The target was a GAF domain-containing protein from Mycobacterium sp. Root265.

Target sequence: MMSELAAVADVAVPVELRLAAVTNATVALLRGATSADVMLINGERYRTIGSTSDDTAELNTIQMRYGQGPCLDAAFDHGVIRVTDLSDEPQWPEFAKAALRHGVRSVMTFRLYRCHNRGGALNVYGFAAGAFNVDDEALGAVLAAHAAILLAR

Starting minibinder sequence: FRREARRAFDAFMASGGSDDAYERLIQAFAQFLDEAESPEEVMEILREFLRFRREWRRRRRRRR

This is the structural model for those sequences.
């Protein structure tokens, strides 16, 4: 996991491996993080990169199916979304229903880039409500900025 | 990176924690991660970032 992040410094390594190192580091360093992934969006198409859990990676499909979710909002509207408890969140009813069914209560999502109808975000999920404090958010921002640098190459 | 990280953090503190200085601090640490050559160096960089955040919180409390 940590060796994968170091391998990202090698310019010959595909960007997908570099992004997986970022998501793996995210779940290793943020104690409240259950899983993480990177979502790349191009209009109605999307890719999930570096997912640490197939279960929560399905939440990207839900967001695209219903056109709602924290990743879409972070990528295109707000830049950063932090949800303390999805059971109290009225914005994304179909996303919240699906996320709660998967055991996810907390979310942090950070924009990696936005260009017209293309965007990217780092998604971080927690099983506990309030899983992420302000230091976790700051560390997530550093990891997201790093992922953005990788994508800009 | 340690010397550069200290300089970035000192600038952040000198700004009183402004949003612009915070963004520059984040980007500096993201660049340190991009240049890291080993898992040990990655962990050092991230631990240093958290150490600076603890230092900033302590300084804010004392100013109150």
């Amino acid at each position: 996991m940590m060796s994968e992040l170091a391998a990202v410094a090698d310019v010959a390594v595909p960007v997908e491996l570099r992004l997986a190192a970022v998501t793996n580091a995210t779940v290793a360093l943020l104690r409240g993080a259950t899983s993480a992934d990177v979502m790349l969006i191009n209009g109605e198409r999307y890719r999930t990169i570096g997912s640490t859990s197939d279960d929560t990676a399905e939440l990207n499909t839900i967001q695209m199916r219903y056109g709602q979710g924290p990743c879409l909002d972070a990528a295109f509207d707000h830049g950063v979304i932090r949800v303390t408890d999805l059971s109290d969140e009225p914005q994304w009813p179909e996303f919240a229903k699906a996320a709660l069914r998967h055991g996810v209560r907390s979310v942090m999502t950070f924009r990696l880039y936005r260009c017209h109808n293309r965007g990217g975000a780092l998604n971080v999920y927690g099983f506990a409500a309030g899983a992420f404090n302000v230091d976790d958010e700051a560390l997530g921002a550093v990891l997201a900025a790093h992922a953005a640098i990788l994508l800009a190459r | 990176f340690r010397r550069e990280a200290r300089r970035a953090f000192d600038a952040f503190m000198a700004s009183g924690g402004s949003d612009d200085a915070y963004e520059r601090l984040i980007q500096a640490f993201a660049q340190f991660l991009d240049e890291a050559e080993s898992p040990e160096e990655v962990m050092e960089i991230l631990r240093e970032f958290l150490r600076f955040r603890r230092e900033w919180r302590r300084r804010r409390r004392r100013r109150r």

All structures here were computed, and the effect of each substitution was inferred from the predicted interface rather than measured.

The first candidate carried D34E, in helix 2 of the binder, and it underperformed the starting design in silico. Asp34 had rested against the target's Ile149 and formed a salt bridge with its Arg153. Glutamate kept the Ile149 contact but paired with the target's Arg18 instead, and the binder shifted. The charge was unchanged, so the extra methylene probably placed the carboxylate less favorably.

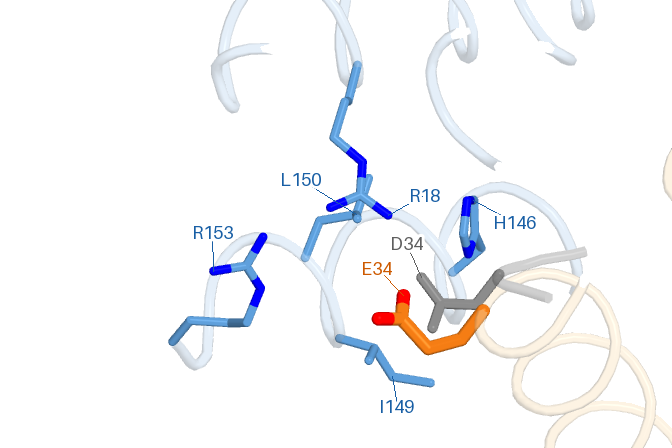
D34E, with the old side chain in gray, the new one in orange, and target residues including Arg18, Ile149 and Arg153 in blue. Dashes in these pictures mark polar contacts in a single prediction; the text counts only contacts that most of the models share.

With D34I at the same position, the modelled interface deteriorated sharply. No reliable binding mode emerged, so there were no new contacts to read. Isoleucine cannot form a salt bridge with the target's Arg153, and its branched, nonpolar side chain may have fitted poorly beside that charge.

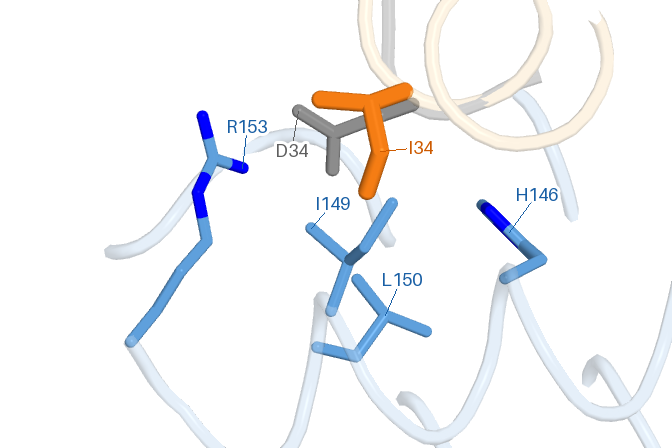
D34I beside the target's His146, Ile149, Leu150 and Arg153.

The substitution L33G, one residue earlier in helix 2, was predicted to be strongly deleterious. Leu33 had packed against the target's His146, whereas the glycine variant could not be placed with confidence. Glycine removes the whole side chain and makes a helix more flexible, and either could have contributed.

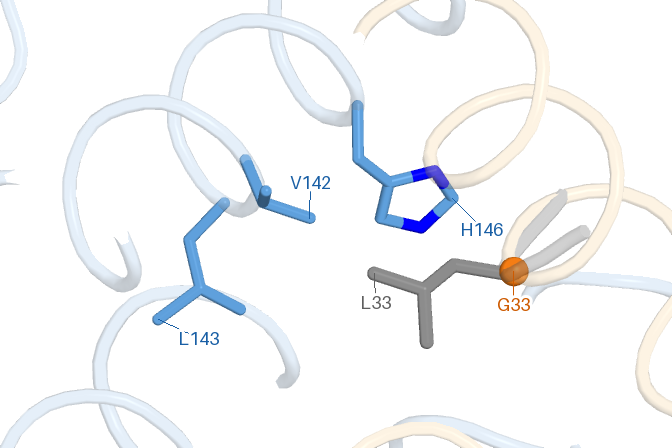
L33G laid onto the earlier design's pose, near the target's Val142, Leu143 and His146.

Next came L33E, which also underperformed the starting design by a wide margin in silico. Leucine's contact with the target's His146 gave way to an uncertain pose. Glutamate suits a helix and is close to leucine in length, so the position appeared to need nonpolar bulk in particular. Burying a charge means stripping away its water, which is costly.

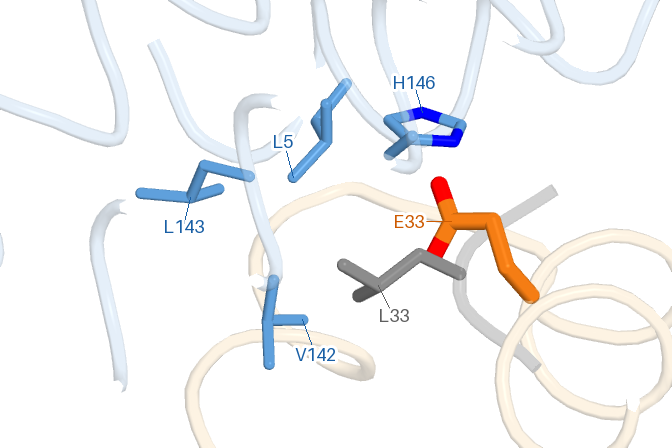
L33E superimposed on the earlier design's pose, with the target's Leu5, Val142, Leu143 and His146.

V42A, in helix 3 of the binder, was predicted to be neutral, and the starting design remained the best design so far. Neither valine nor alanine made a consistent contact with the target, although the pose moved. Trimming a side chain that was contributing little to the interface apparently cost little.

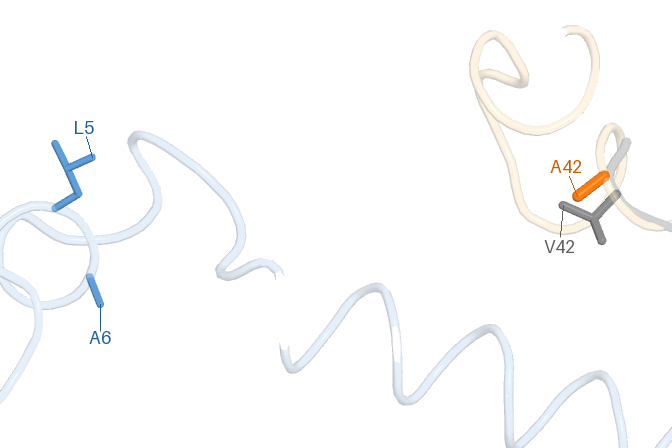
V42A with the target's Leu5 and Ala6.

One turn along helix 3, L46Q was predicted to be very harmful. Leu46 had nestled against the target's Leu29 and Leu139, and with glutamine the model found no dependable arrangement for the complex. A polar amide is a poor partner for leucines, which offer no side-chain hydrogen bonds to replace those it makes with water.

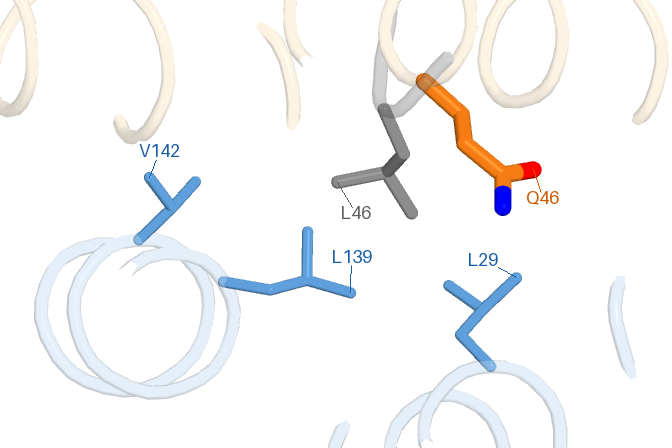
L46Q laid onto the earlier design's pose, facing the target's Leu29, Leu139 and Val142.

The next candidate had A30V in helix 2, and its modelled interface deteriorated greatly. Ala30 had sat against the target's Ala145 and His146, but the valine variant had no well-defined placement. Where helices approach closely, there may be room for a methyl group and little more. Valine's branch could have held them apart, and it is also less favorable in a helix.

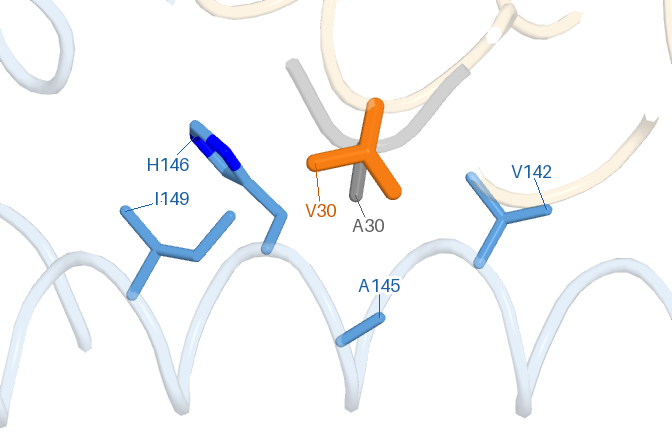
A30V opposite the target's Val142, Ala145, His146 and Ile149.

L33P was predicted to be highly deleterious. As with the other replacements of Leu33, no trustworthy pose took the place of the one in which leucine met the target's His146. Proline lacks leucine's reach, and it has no backbone amide hydrogen to donate, so it may also have distorted helix 2.

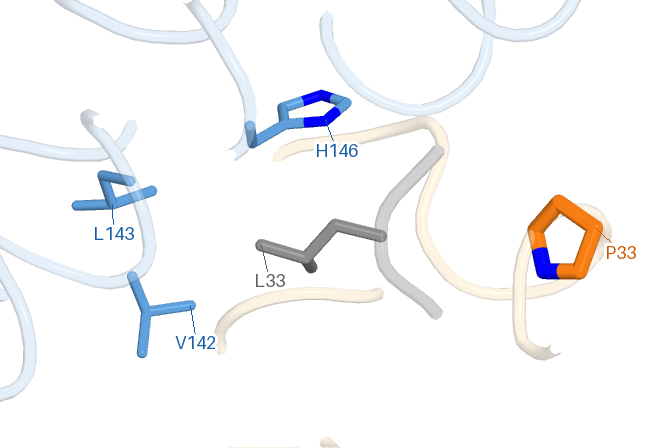
L33P overlaid on the earlier design's pose, near the target's Val142, Leu143 and His146.

In the loop after helix 2, A36V caused the design to underperform badly in silico. Ala36 had made no regular contact with the target, yet the valine variant could not be positioned reliably. The contacts did not explain this result. One possibility is that valine disturbed the turn that sets the binder's helices relative to each other.

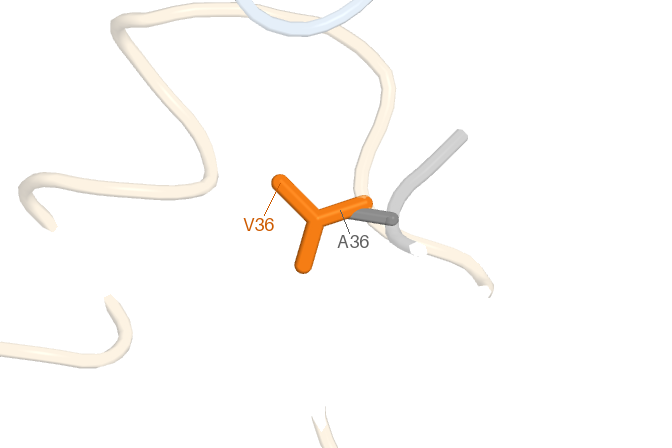
A36V laid onto the earlier design's pose, with no target residue close enough to be drawn.

Back in helix 2, F29L was predicted to do serious harm. Phe29 had leaned on the target's Val142, and with leucine the placement of the binder became uncertain. Both residues are hydrophobic, which suggested that the size or flat shape of the ring mattered, whether for covering Val142 or for supporting the binder's own core.

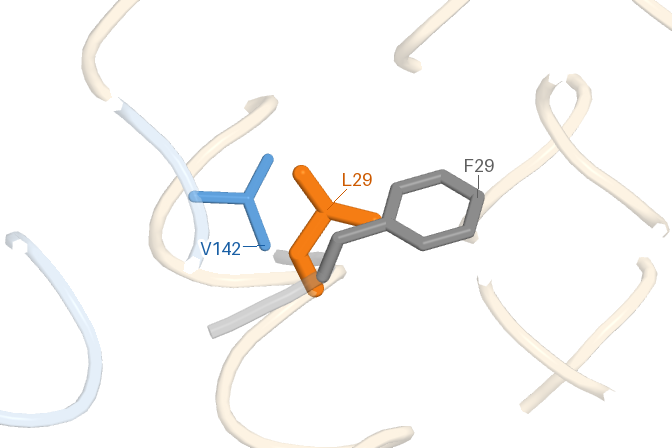
F29L superimposed on the earlier design's pose, next to the target's Val142.

With V42Y in helix 3, the modelled interface improved greatly, and this candidate became the best design so far. Valine had made no lasting contact, whereas tyrosine packed against the target's Ala25, Leu143 and His146 and formed a hydrogen bond with His146. The pose shifted, and the binder's Asp34 also began to touch and hydrogen-bond with that histidine.

Together with the neutral V42A, this suggested that the small side chains had simply fallen short of the target. Tyrosine could span the gap, offering a ring to the nonpolar surface and a hydroxyl suited to a polar partner. Tyr42 was carried forward.

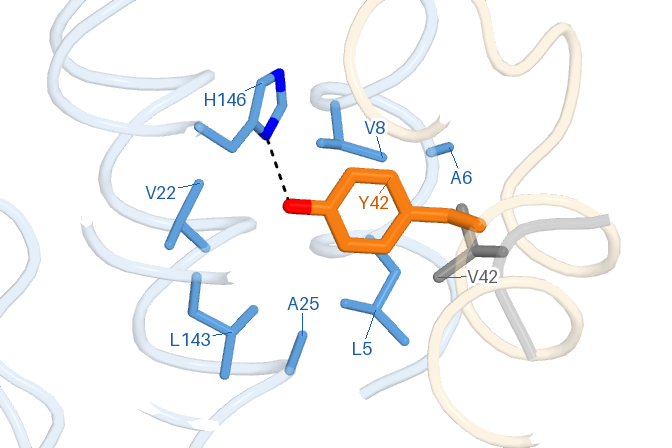
V42Y among target residues including Val22, Ala25, Leu143 and His146.

A30G, made on the Tyr42 design, underperformed it severely in silico. Alanine had fitted against the target's Ala145 and His146, while glycine only grazed these residues and Ile149. Elsewhere, the binder lost the hydrogen bond from Asp34 to His146, the packing of Tyr42 on Ala25, and the salt bridge from Arg53 to the target's Asp135. With valine also disfavored, alanine seemed to provide both the right size and the helical stability needed to seat the binder.

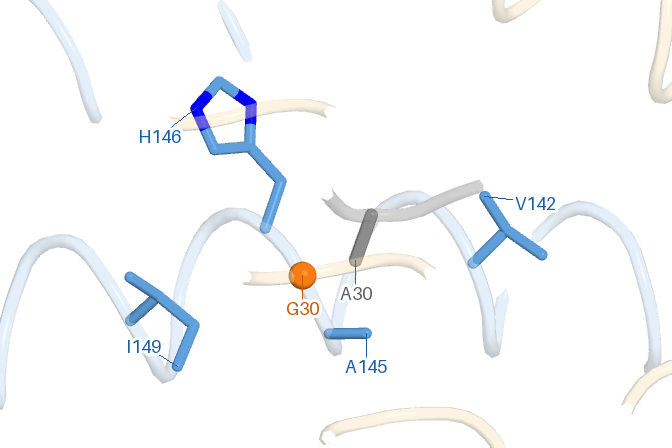
A30G facing the target's Val142, Ala145, His146 and Ile149.

The loop substitution S38T, just before helix 3, was predicted to be harmless but no improvement, and it was not kept. Neither serine nor threonine engaged the target consistently. The binder's Tyr22 picked up a contact with the target's Ala138, and Arg53 packed against Asp135, but these additions brought no clear advantage.

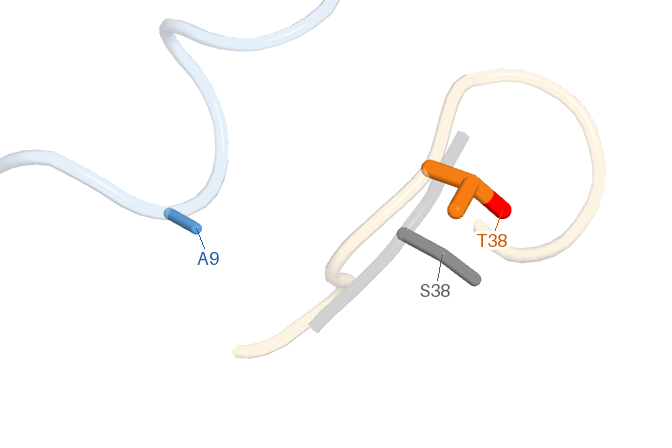
S38T near the target's Ala9.

R53F, farther along helix 3, was predicted to be beneficial, and the candidate carrying both Tyr42 and Phe53 became the best design so far. Arg53 had formed a salt bridge with the target's Asp135 and touched Ala138. Phenylalanine gave up the salt bridge but packed against Val134, Asp135 and Ala138. Contacts also appeared between the binder's Tyr22 and the target's Ala138, between Leu33 and Val142, and between Leu50 and Asp135.

The ring probably suited the nonpolar patch around Val134 and Ala138 better than a charged group did. The lost salt bridge may also have been affordable because the binder's Arg54 and Arg57 paired with Asp135 in this design.

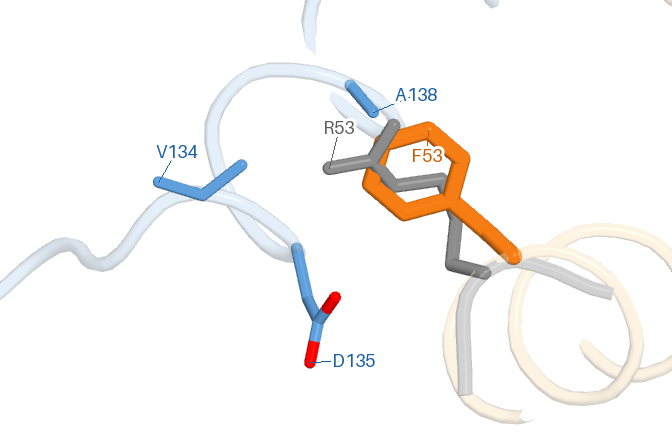
R53F against the target's Val134, Asp135 and Ala138.

I26V, in helix 2, left the modelled interface about as good as that of the best design so far, and isoleucine was retained. Valine touched the same target residues, Ala141 and Val142, although the binder's Tyr22 lost its contact with Ala138. A branched hydrophobic side chain one carbon smaller appeared to be sufficient here.

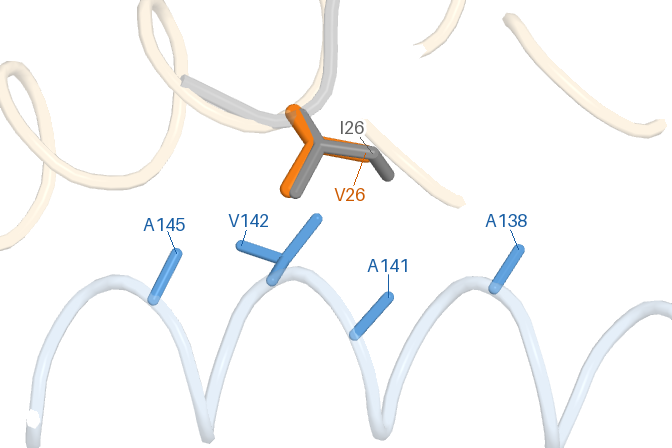
I26V with the target's Ala138, Ala141, Val142 and Ala145.

D34A, made on the design with Tyr42 and Phe53, was predicted to be harmful. By then Asp34 formed salt bridges with the target's Arg18 and Arg153, as well as touching and hydrogen-bonding with His146. Alanine only packed against Ile149. The binder's Pro39 gained contacts with the target's Leu5 and Ala6, and Tyr42 with Leu5, but Tyr42 and Met43 left Ala25 and Tyr22 left Ala138. As glutamate and isoleucine had also been disfavored, the position seemed to need both the charge and the short reach of aspartate.

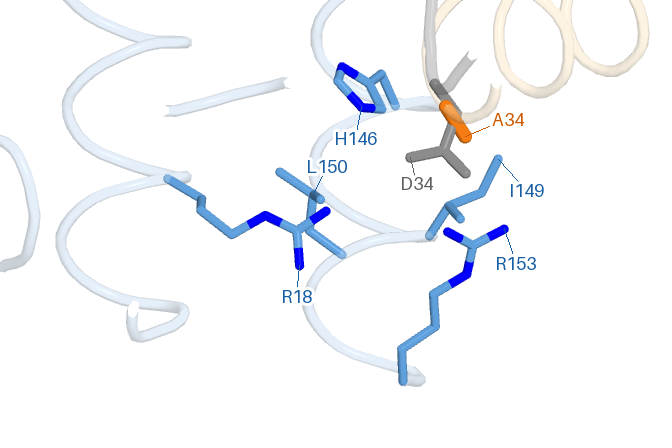
D34A beside the target's Arg18, His146, Ile149, Leu150 and Arg153.

The best design overall combined V42Y and R53F. It far outperformed the starting design in silico, and its interface was predicted with confidence.

Final sequence: FRREARRAFDAFMASGGSDDAYERLIQAFAQFLDEAESPEEYMEILREFLRFFREWRRRRRRRR

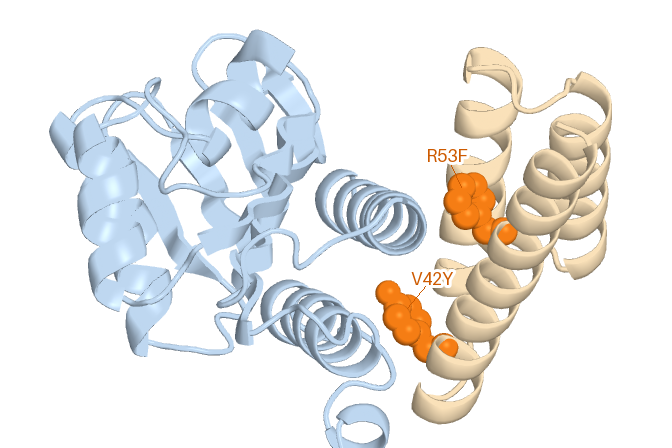
The whole final complex, with the target in pale blue, the binder in pale orange, and the side chains that differ from the start as orange spheres.

For this target, the predictions favored a pair of binder helices covering the largely nonpolar helical surface from Val134 to His146, together with Ala25 and Leu29. On helix 2, they favored an aromatic ring at position 29 against the target's Val142, alanine at 30 against Ala145 and His146, and leucine at 33 against Val142 and His146. Position 26 accepted isoleucine or valine. Position 34 did best with aspartate, which could engage the target's Arg18, Arg153 and His146.

On helix 3, the predictions favored tyrosine at 42 to reach the target's Ala25, Leu143 and His146, leucine at 46 among Leu29, Leu139 and Leu143, and phenylalanine at 53 over Val134 and Ala138. The binder's Met43, Phe49 and Leu50 added packing, and Arg54 and Arg57 met the charge of the target's Asp135, though none of these was varied.

The predictions disfavored polar side chains in place of Leu33 or Leu46, glycine or proline at 33, glycine or valine at 30, leucine at 29, and every replacement tried for Asp34. Valine at loop position 36 was disfavored too, a reminder that a residue need not touch the target to affect predicted binding.